# Side-chain replacements in a minibinder against a TusA family sulfurtransferase

The target was a sulfurtransferase of the TusA family from Gammaproteobacteria: MVAHTKRDDAVFLDATGLRCPMPLLKAKKALNEIEPGTRLRVVATDPGSVRDFAVFSEQSGHALLESAEQDGRYTYLLEKRARQRA

The starting design was a minibinder of 93 residues: SPAAQAAEEAEIEEMLPKLEDEVAEADPDDPTENEILASLFLGIIQNALKMSKRIQRAVRNAARRIARRNPTAARRAMRKFRRWARTNGVSHQ

The predicted pose of the binder on its target:
Amino acid sequence: MVAHTKRDDAVFLDATGLRCPMPLLKAKKALNEIEPGTRLRVVATDPGSVRDFAVFSEQSGHALLESAEQDGRYTYLLEKRARQRA
Amino acid sequence: SPAAQAAEEAEIEEMLPKLEDEVAEADPDDPTENEILASLFLGIIQNALKMSKRIQRAVRNAARRIARRNPTAARRAMRKFRRWARTNGVSHQ
Repeated sequence: MVAHTKRDDAVFLDATGLRCPMPLLKAKKALNEIEPGTRLRVVATDPGSVRDFAVFSEQSGHALLESAEQDGRYTYLLEKRARQRA
Repeated sequence: SPAAQAAEEAEIEEMLPKLEDEVAEADPDDPTENEILASLFLGIIQNALKMSKRIQRAVRNAARRIARRNPTAARRAMRKFRRWARTNGVSHQ
């Protein structure tokens, strides 16, 4: 019944076990390597990453489509923005 | 504490080259990108201040290499660091 995953555009980044600001550093590097409109899914374990990714999304304009927490794991879904204000 | 510090120091040493690569790929005329890089630098500097002199030197050396490749980001990081240090009383301690 579940048919949402026909073509996976999301790149996956495992940032578990890393302390701030390292999950964000790795995510930023990954976003630099993908095309605009492509999504990046990040998993982290440092609770400080919640604020890091929220602030980063606001600063960069990359959309933070998902921010979820379960059992010490934090999952983020970002979508790379095509344009930035100069 | 000693074992935790050693693990933290190893993590920073591993990630410094990745930060340098990130800076090398950044557009120096993109103020948003350079603000983000400066914030990442500040986070690493803040962690390093609580560590050994070896790590502090490694972070300083990485900052110098980054400044050659993206001086805009380096200046932003230095201004953020000075503001943070003033607010937190770090300049002499």

The site on the target comprised a loop running from G17 to P21, a helical stretch from M22 to N32, and a further helical surface bearing D52, F56, Q59 and S60. Its hydrophobic center, formed by P21, M22, L24 and L25, was bordered by the basic residues R19, K26, K28 and K29. The binder faced this site with its first two helices. All structures and binding outcomes described here came from computational prediction, and none was measured. Each mutant was built on, and compared with, the best design up to that point, termed the working design.

## The hydrophobic center around target L25

The mutant with L to Y at position 40 was predicted to perform far worse against the target than the starting design. In the binder's second helix, L40 had rested against target L24 and L25, whereas the tyrosine mutant could not be placed reliably on the target. A large ring with a polar hydroxyl probably suited this aliphatic patch poorly, and leucine was kept.

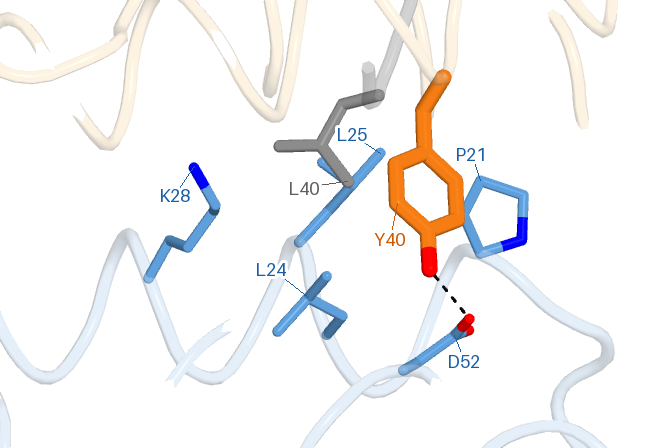
L to Y at binder position 40, with the old side chain in gray, the new one in orange, and target P21, L24, L25, K28 and D52 in blue. Dashes in these pictures mark polar contacts in a single prediction; the description keeps to bonds found in a majority of the models.

After E to D at position 8 and M to I at position 15, predicted affinity stood below that of the working design. Both positions lay in the binder's first helix, where E8 had formed a salt bridge with target R19 and M15 had lain across target M22, L25 and K26. No dependable binding geometry emerged for the mutant. Each replacement shortened a side chain, so lost reach was a plausible cause at either position.

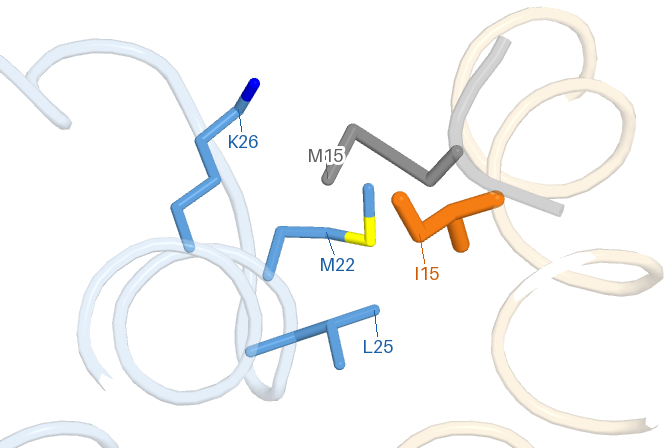
M to I at binder position 15, shown with target M22, L25 and K26.

Carrying L to I at position 19, the binder was expected to bind more weakly than the working design. This first-helix residue touched target L25 both before and after, so the contacts did not explain the decline. Isoleucine branches closer to the backbone than leucine and may have fitted the same space less comfortably.

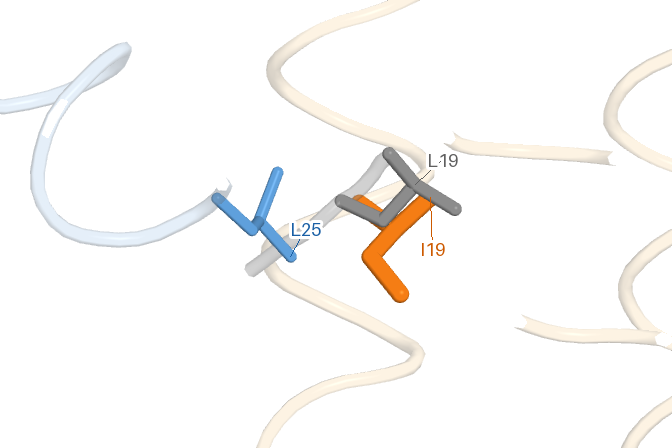
L to I at binder position 19, beside target L25.

The mutant combining K to I at position 18 with S to L at position 39 was predicted to bind far better, and it became the working design. Binder K18 had made no stable contact, but I18 packed against target L25. In the second helix, S39 had only grazed target Q59, and L39 likewise only grazed target V55 and Q59. Elsewhere, binder E11 gained a hydrogen bond to the backbone of target R19, while binder E14 and M15 reached target M22 and P21, respectively. Binder M15 lost target K26, and binder I36 lost target Q59.

Isoleucine plausibly extended the hydrophobic face while removing a positive charge near a basic surface, although this mutant could not separate the effects of the two replacements.

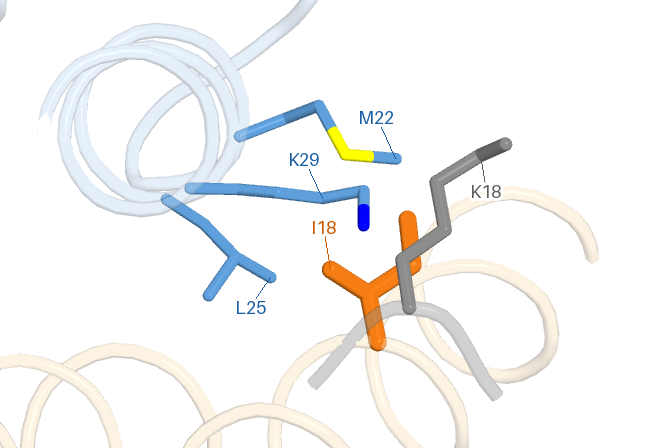
K to I at binder position 18, with target M22, L25 and K29.

As for M to W at position 15 with I to D at position 36, the binder ended up far worse in predicted binding. Binder M15 had covered target P21, M22 and L25, and I36 in the second helix had met target K28, F56 and S60. The mutant had no well-defined position on the target. The bulky indole may have crowded the center, the aspartate may have put a charge against target F56, or both.

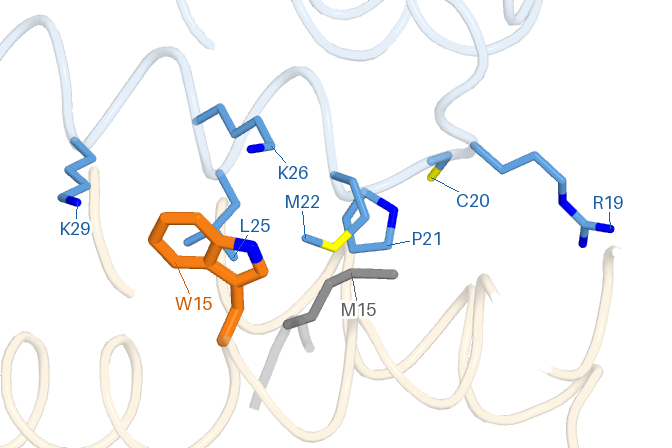
M to W at binder position 15, with target R19, C20, P21, M22, L25, K26 and K29.

Applied to the working design, L to V at position 19 and L to Y at position 40 strongly disfavored predicted binding. Both leucines had contacted target L25, one from each helix, and binder L40 had also met target L24. The complex could not be modelled with confidence. Tyrosine alone had been very damaging in the starting design and was probably sufficient here, leaving the effect of valine unknown.

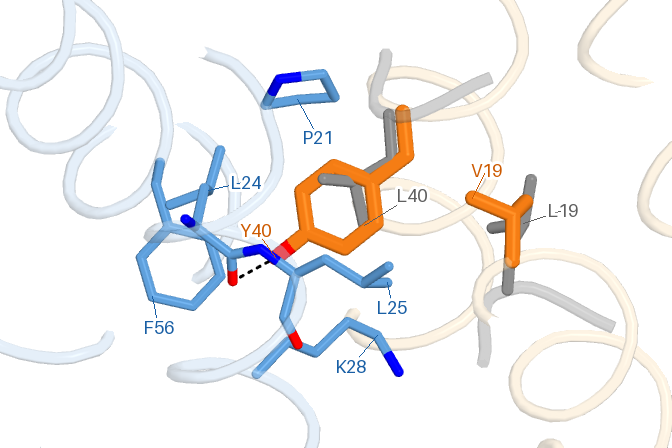
L to Y at binder position 40 and L to V at position 19, with target P21, L24, L25, K28 and F56.

## The basic rim at target K28 and R19

With E to Y at position 22, the binder was computed to perform far worse than the working design. From the first helix, E22 had formed a salt bridge with target K28, leaned on target K29 and hydrogen-bonded to target N32. Tyrosine merely packed against target K28. This single replacement suggested that the rim favored a carboxylate, whose charge pairing and hydrogen bonding an aromatic ring did not make up for.

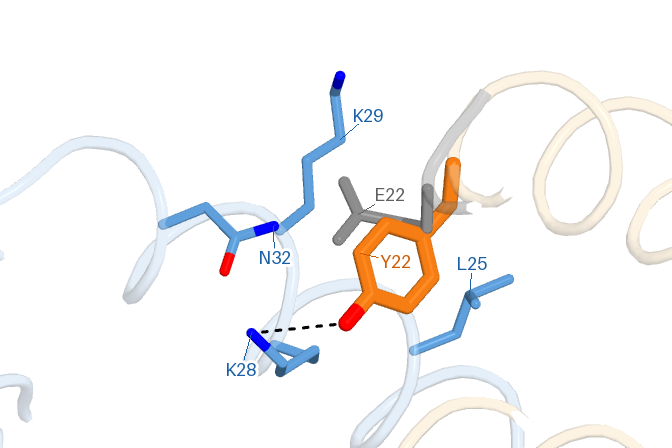
E to Y at binder position 22, with target L25, K28, K29 and N32.

Following I to Y at position 18 and E to D at position 33, modelled affinity fell below that of the working design. Binder residue 18 exchanged its contact with target L25 for one with target K29, while D33 in the second helix preserved the salt bridge to target K28. Binder E11 and M15 picked up target K26, and binder T32 reached target Q59. However, target R19 lost its packing with binder E8 and its backbone hydrogen bond with binder E11, and binder E14 left target M22. A looser fit at the center and loop may have been responsible, but neither replacement was tested alone.

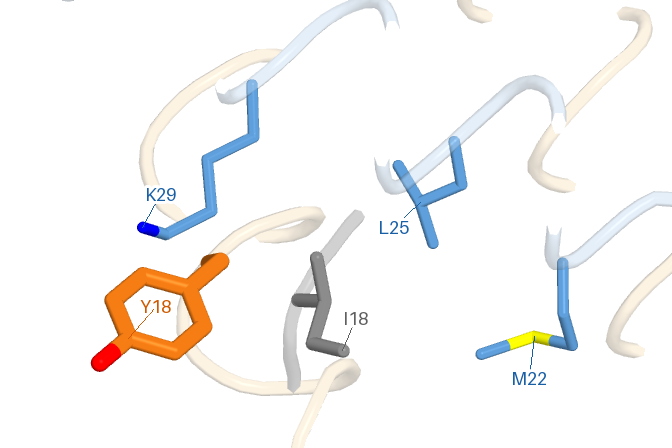
I to Y at binder position 18, with target M22, L25 and K29.

Bearing E to N at position 8 and E to D at position 33, the mutant was predicted to be a weaker binder than the working design. Binder N8 still lay against target R19 but offered a neutral hydrogen bond in place of the salt bridge. This time binder D33 scarcely reached target K28, although binder I36 regained target Q59. The loss of ion pairs on both sides of the site was a likely explanation, with the share of each unresolved.

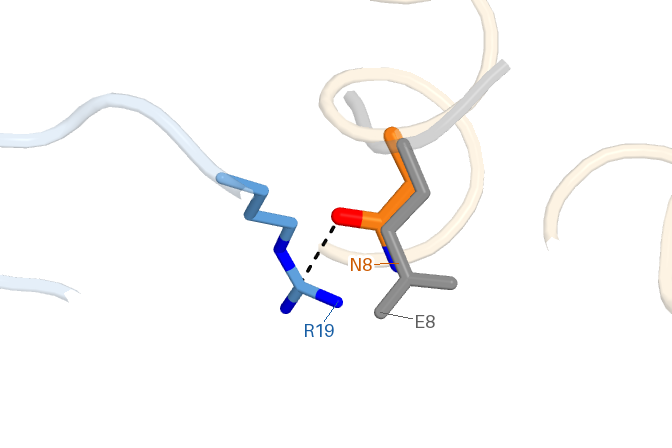
E to N at binder position 8, beside target R19.

The mutant with E to L at position 14 and E to W at position 22 bound the target far worse in the prediction. In the first helix, L14 lacked the contact that E14 had made with target M22. Binder W22 lay against target L25, K28 and F56, without the glutamate's salt bridge and hydrogen bond, and the binder shifted on the site. It gained contacts with target K26 and K29, but binder E11 lost the backbone of target R19, binder M15 lost target P21, and binder I36 lost target K28. The result agreed with a preference for glutamate at position 22, though position 14 may also have contributed.

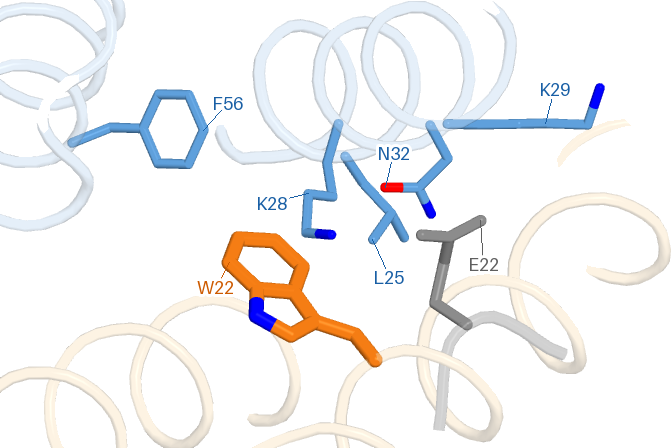
E to W at binder position 22, with target L25, K28, K29, N32 and F56.

## The target loop and neighboring D52

When the replacement was G to Q at position 43, the binder ended up with better predicted binding, and this mutant became the working design. The second-helix glycine had made only marginal contact with target P21. Glutamine packed against that proline and formed a hydrogen bond with target D52. It appeared to fill unused space, its methylene groups suiting the ring and its amide suiting the carboxylate. Replacing glycine may also have steadied the helix.

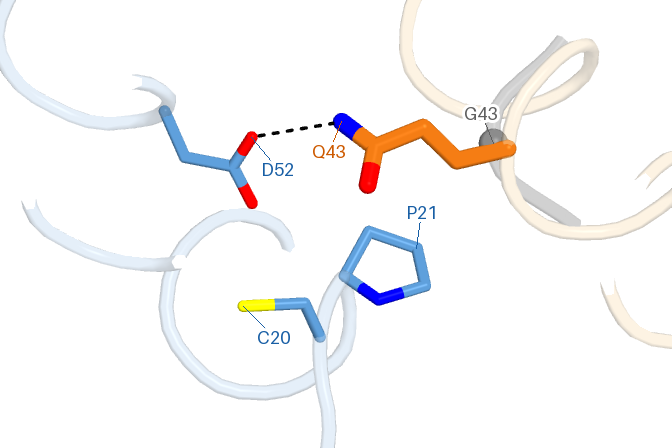
G to Q at binder position 43, with target C20, P21 and D52.

Introduced into the working design, N to E at position 47 was predicted to disfavor binding. Further along the second helix, N47 had hydrogen-bonded to the backbone of target C20, whereas glutamate found no lasting partner. Binder I44 also lost target P21, while binder T32 gained target S60. An amide can donate a hydrogen bond and a carboxylate cannot, which may explain the preference for asparagine.

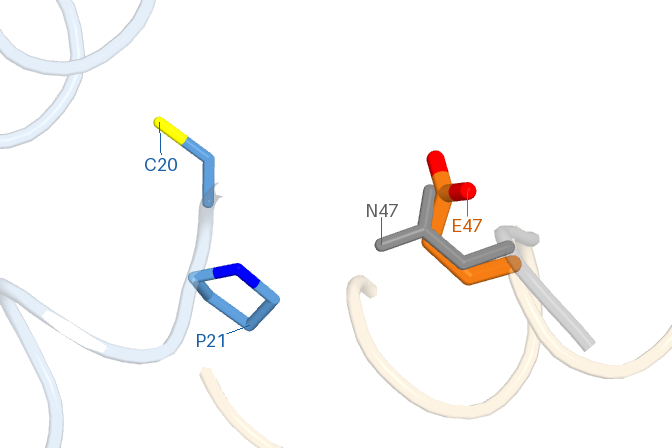
N to E at binder position 47, with target C20 and P21.

Against the target, the mutant with E to M at position 11 was modelled as performing worse than the working design. Binder E11 had held target R19 through packing, a salt bridge and a hydrogen bond to its backbone. Methionine spread over target L18, R19 and M22 but made neither polar interaction. Nonpolar contact thus seemed an inadequate substitute at this part of the loop.

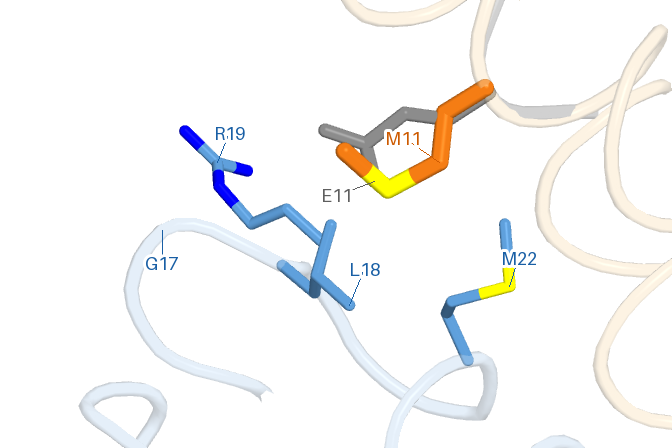
E to M at binder position 11, with target G17, L18, R19 and M22.

## The helical surfaces around target Q59 and K29

After L to S at position 39 and T to K at position 72, predicted affinity stood above that of the working design, and both replacements were carried forward. Binder L39 had only brushed target V55 and Q59, and the restored serine made no stable contact. Position 72, in the binder's fourth helix, had no steady partner on the target with either residue. Binder E11 gained packing with target M22, as did binder I18 with target K29, but contacts at the replaced positions did not explain the improvement. That leucine could be given up suggested that I18 had supplied the earlier gain.

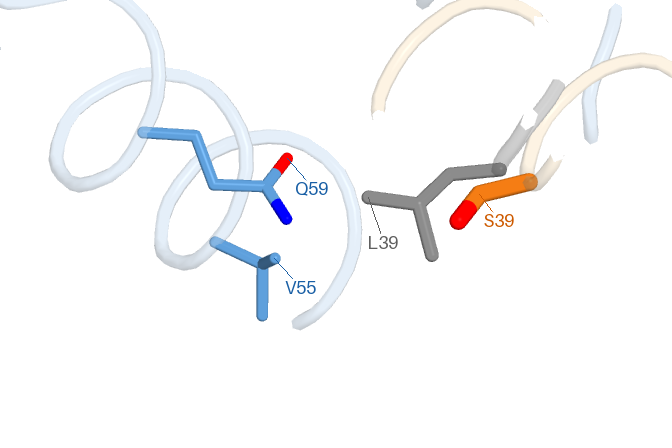
L to S at binder position 39, with target V55 and Q59.

Carrying E to L at position 8 and I to V at position 18, the binder was expected to be weaker than the working design. Binder L8 stayed against target R19 but could not form the salt bridge. Binder V18 kept both target L25 and K29, with one carbon fewer to cover them. Either the missing charge or the thinner packing could have accounted for the decline.

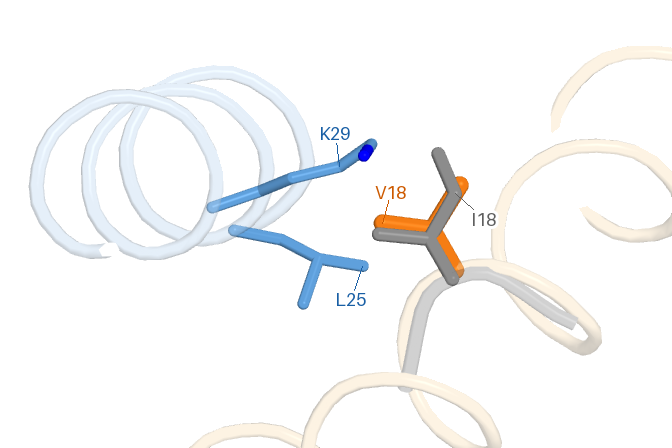
I to V at binder position 18, with target L25 and K29.

The mutant with M to Y at position 15 and E to S at position 22 was computed to bind far worse. Binder Y15 retained target M22 and L25 but lost target P21. Binder S22 only skimmed target L25, giving up the interactions with target K28, K29 and N32. Binder E25 formed a salt bridge with target K29 and a hydrogen bond with target N32, while binder Q43 lost its bond to target D52. The new contacts apparently did not compensate, and removal of binder E22 again accompanied a large decline, although the tyrosine may have shared in it.

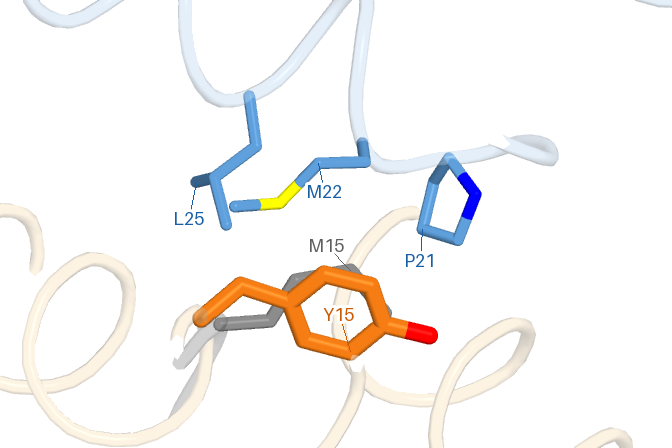
M to Y at binder position 15, with target P21, M22 and L25.

As for I to F at position 18 with I to V at position 36, predicted binding ended up far worse, and the working design was retained. Binder F18 still met target L25 and K29, whereas binder V36 kept target F56 and Q59 but lost target K28 and S60. Binder E11 paired with target K26, losing its polar bonds to target R19 and its contact with target M22, and binder M15 gained target K26 and K29. The larger ring may have displaced the first helix while the smaller valine loosened the second, but the effects were not separable.

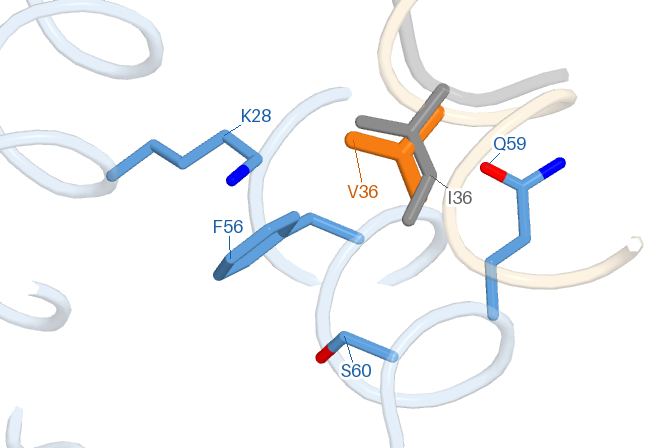
I to V at binder position 36, with target K28, F56, Q59 and S60.

## The interface as a whole

The best design was the mutant that restored S39 and introduced K72. It differed from the start by K to I at position 18, G to Q at position 43 and T to K at position 72, and it was predicted to bind far better, with a confidently modelled interface.

Its sequence was: SPAAQAAEEAEIEEMLPILEDEVAEADPDDPTENEILASLFLQIIQNALKMSKRIQRAVRNAARRIARRNPKAARRAMRKFRRWARTNGVSHQ

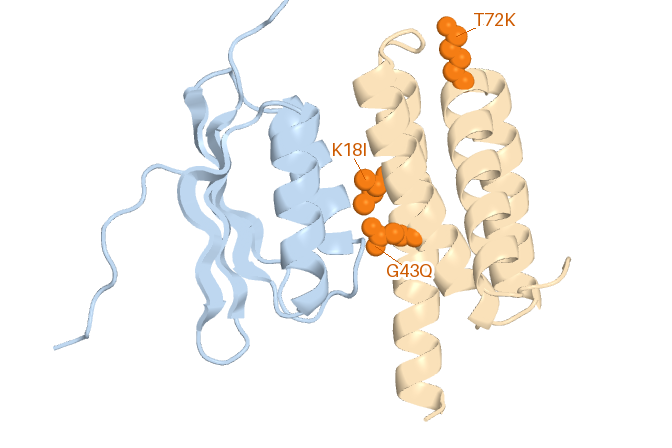
The final complex, with the target in pale blue, the binder in pale orange, and side chains that differ from the start as orange spheres.

The predictions favored a binder with a closely fitted, nonaromatic hydrophobic face. Binder M15, I18, L19 and L40 surrounded target L25, binder I44 met target P21, and binder I36 covered the surface around target F56. Glutamates at binder positions 8 and 11 paired with target R19, and those at 22 and 33 with target K28, with single replacements supporting positions 11 and 22 most directly. Near the loop, neutral amides were preferred, binder Q43 reaching target P21 and D52 and binder N47 bonding to the backbone of target C20.

The predictions argued against aromatic residues at binder positions 22 and 40, isoleucine at 19, methionine at 11 and glutamate at 47. On the less direct evidence of paired replacements, they also disfavored aromatic residues at 15 and 18, a smaller or charged residue at 36, and shortening or neutralizing the glutamates that faced the target's basic rim.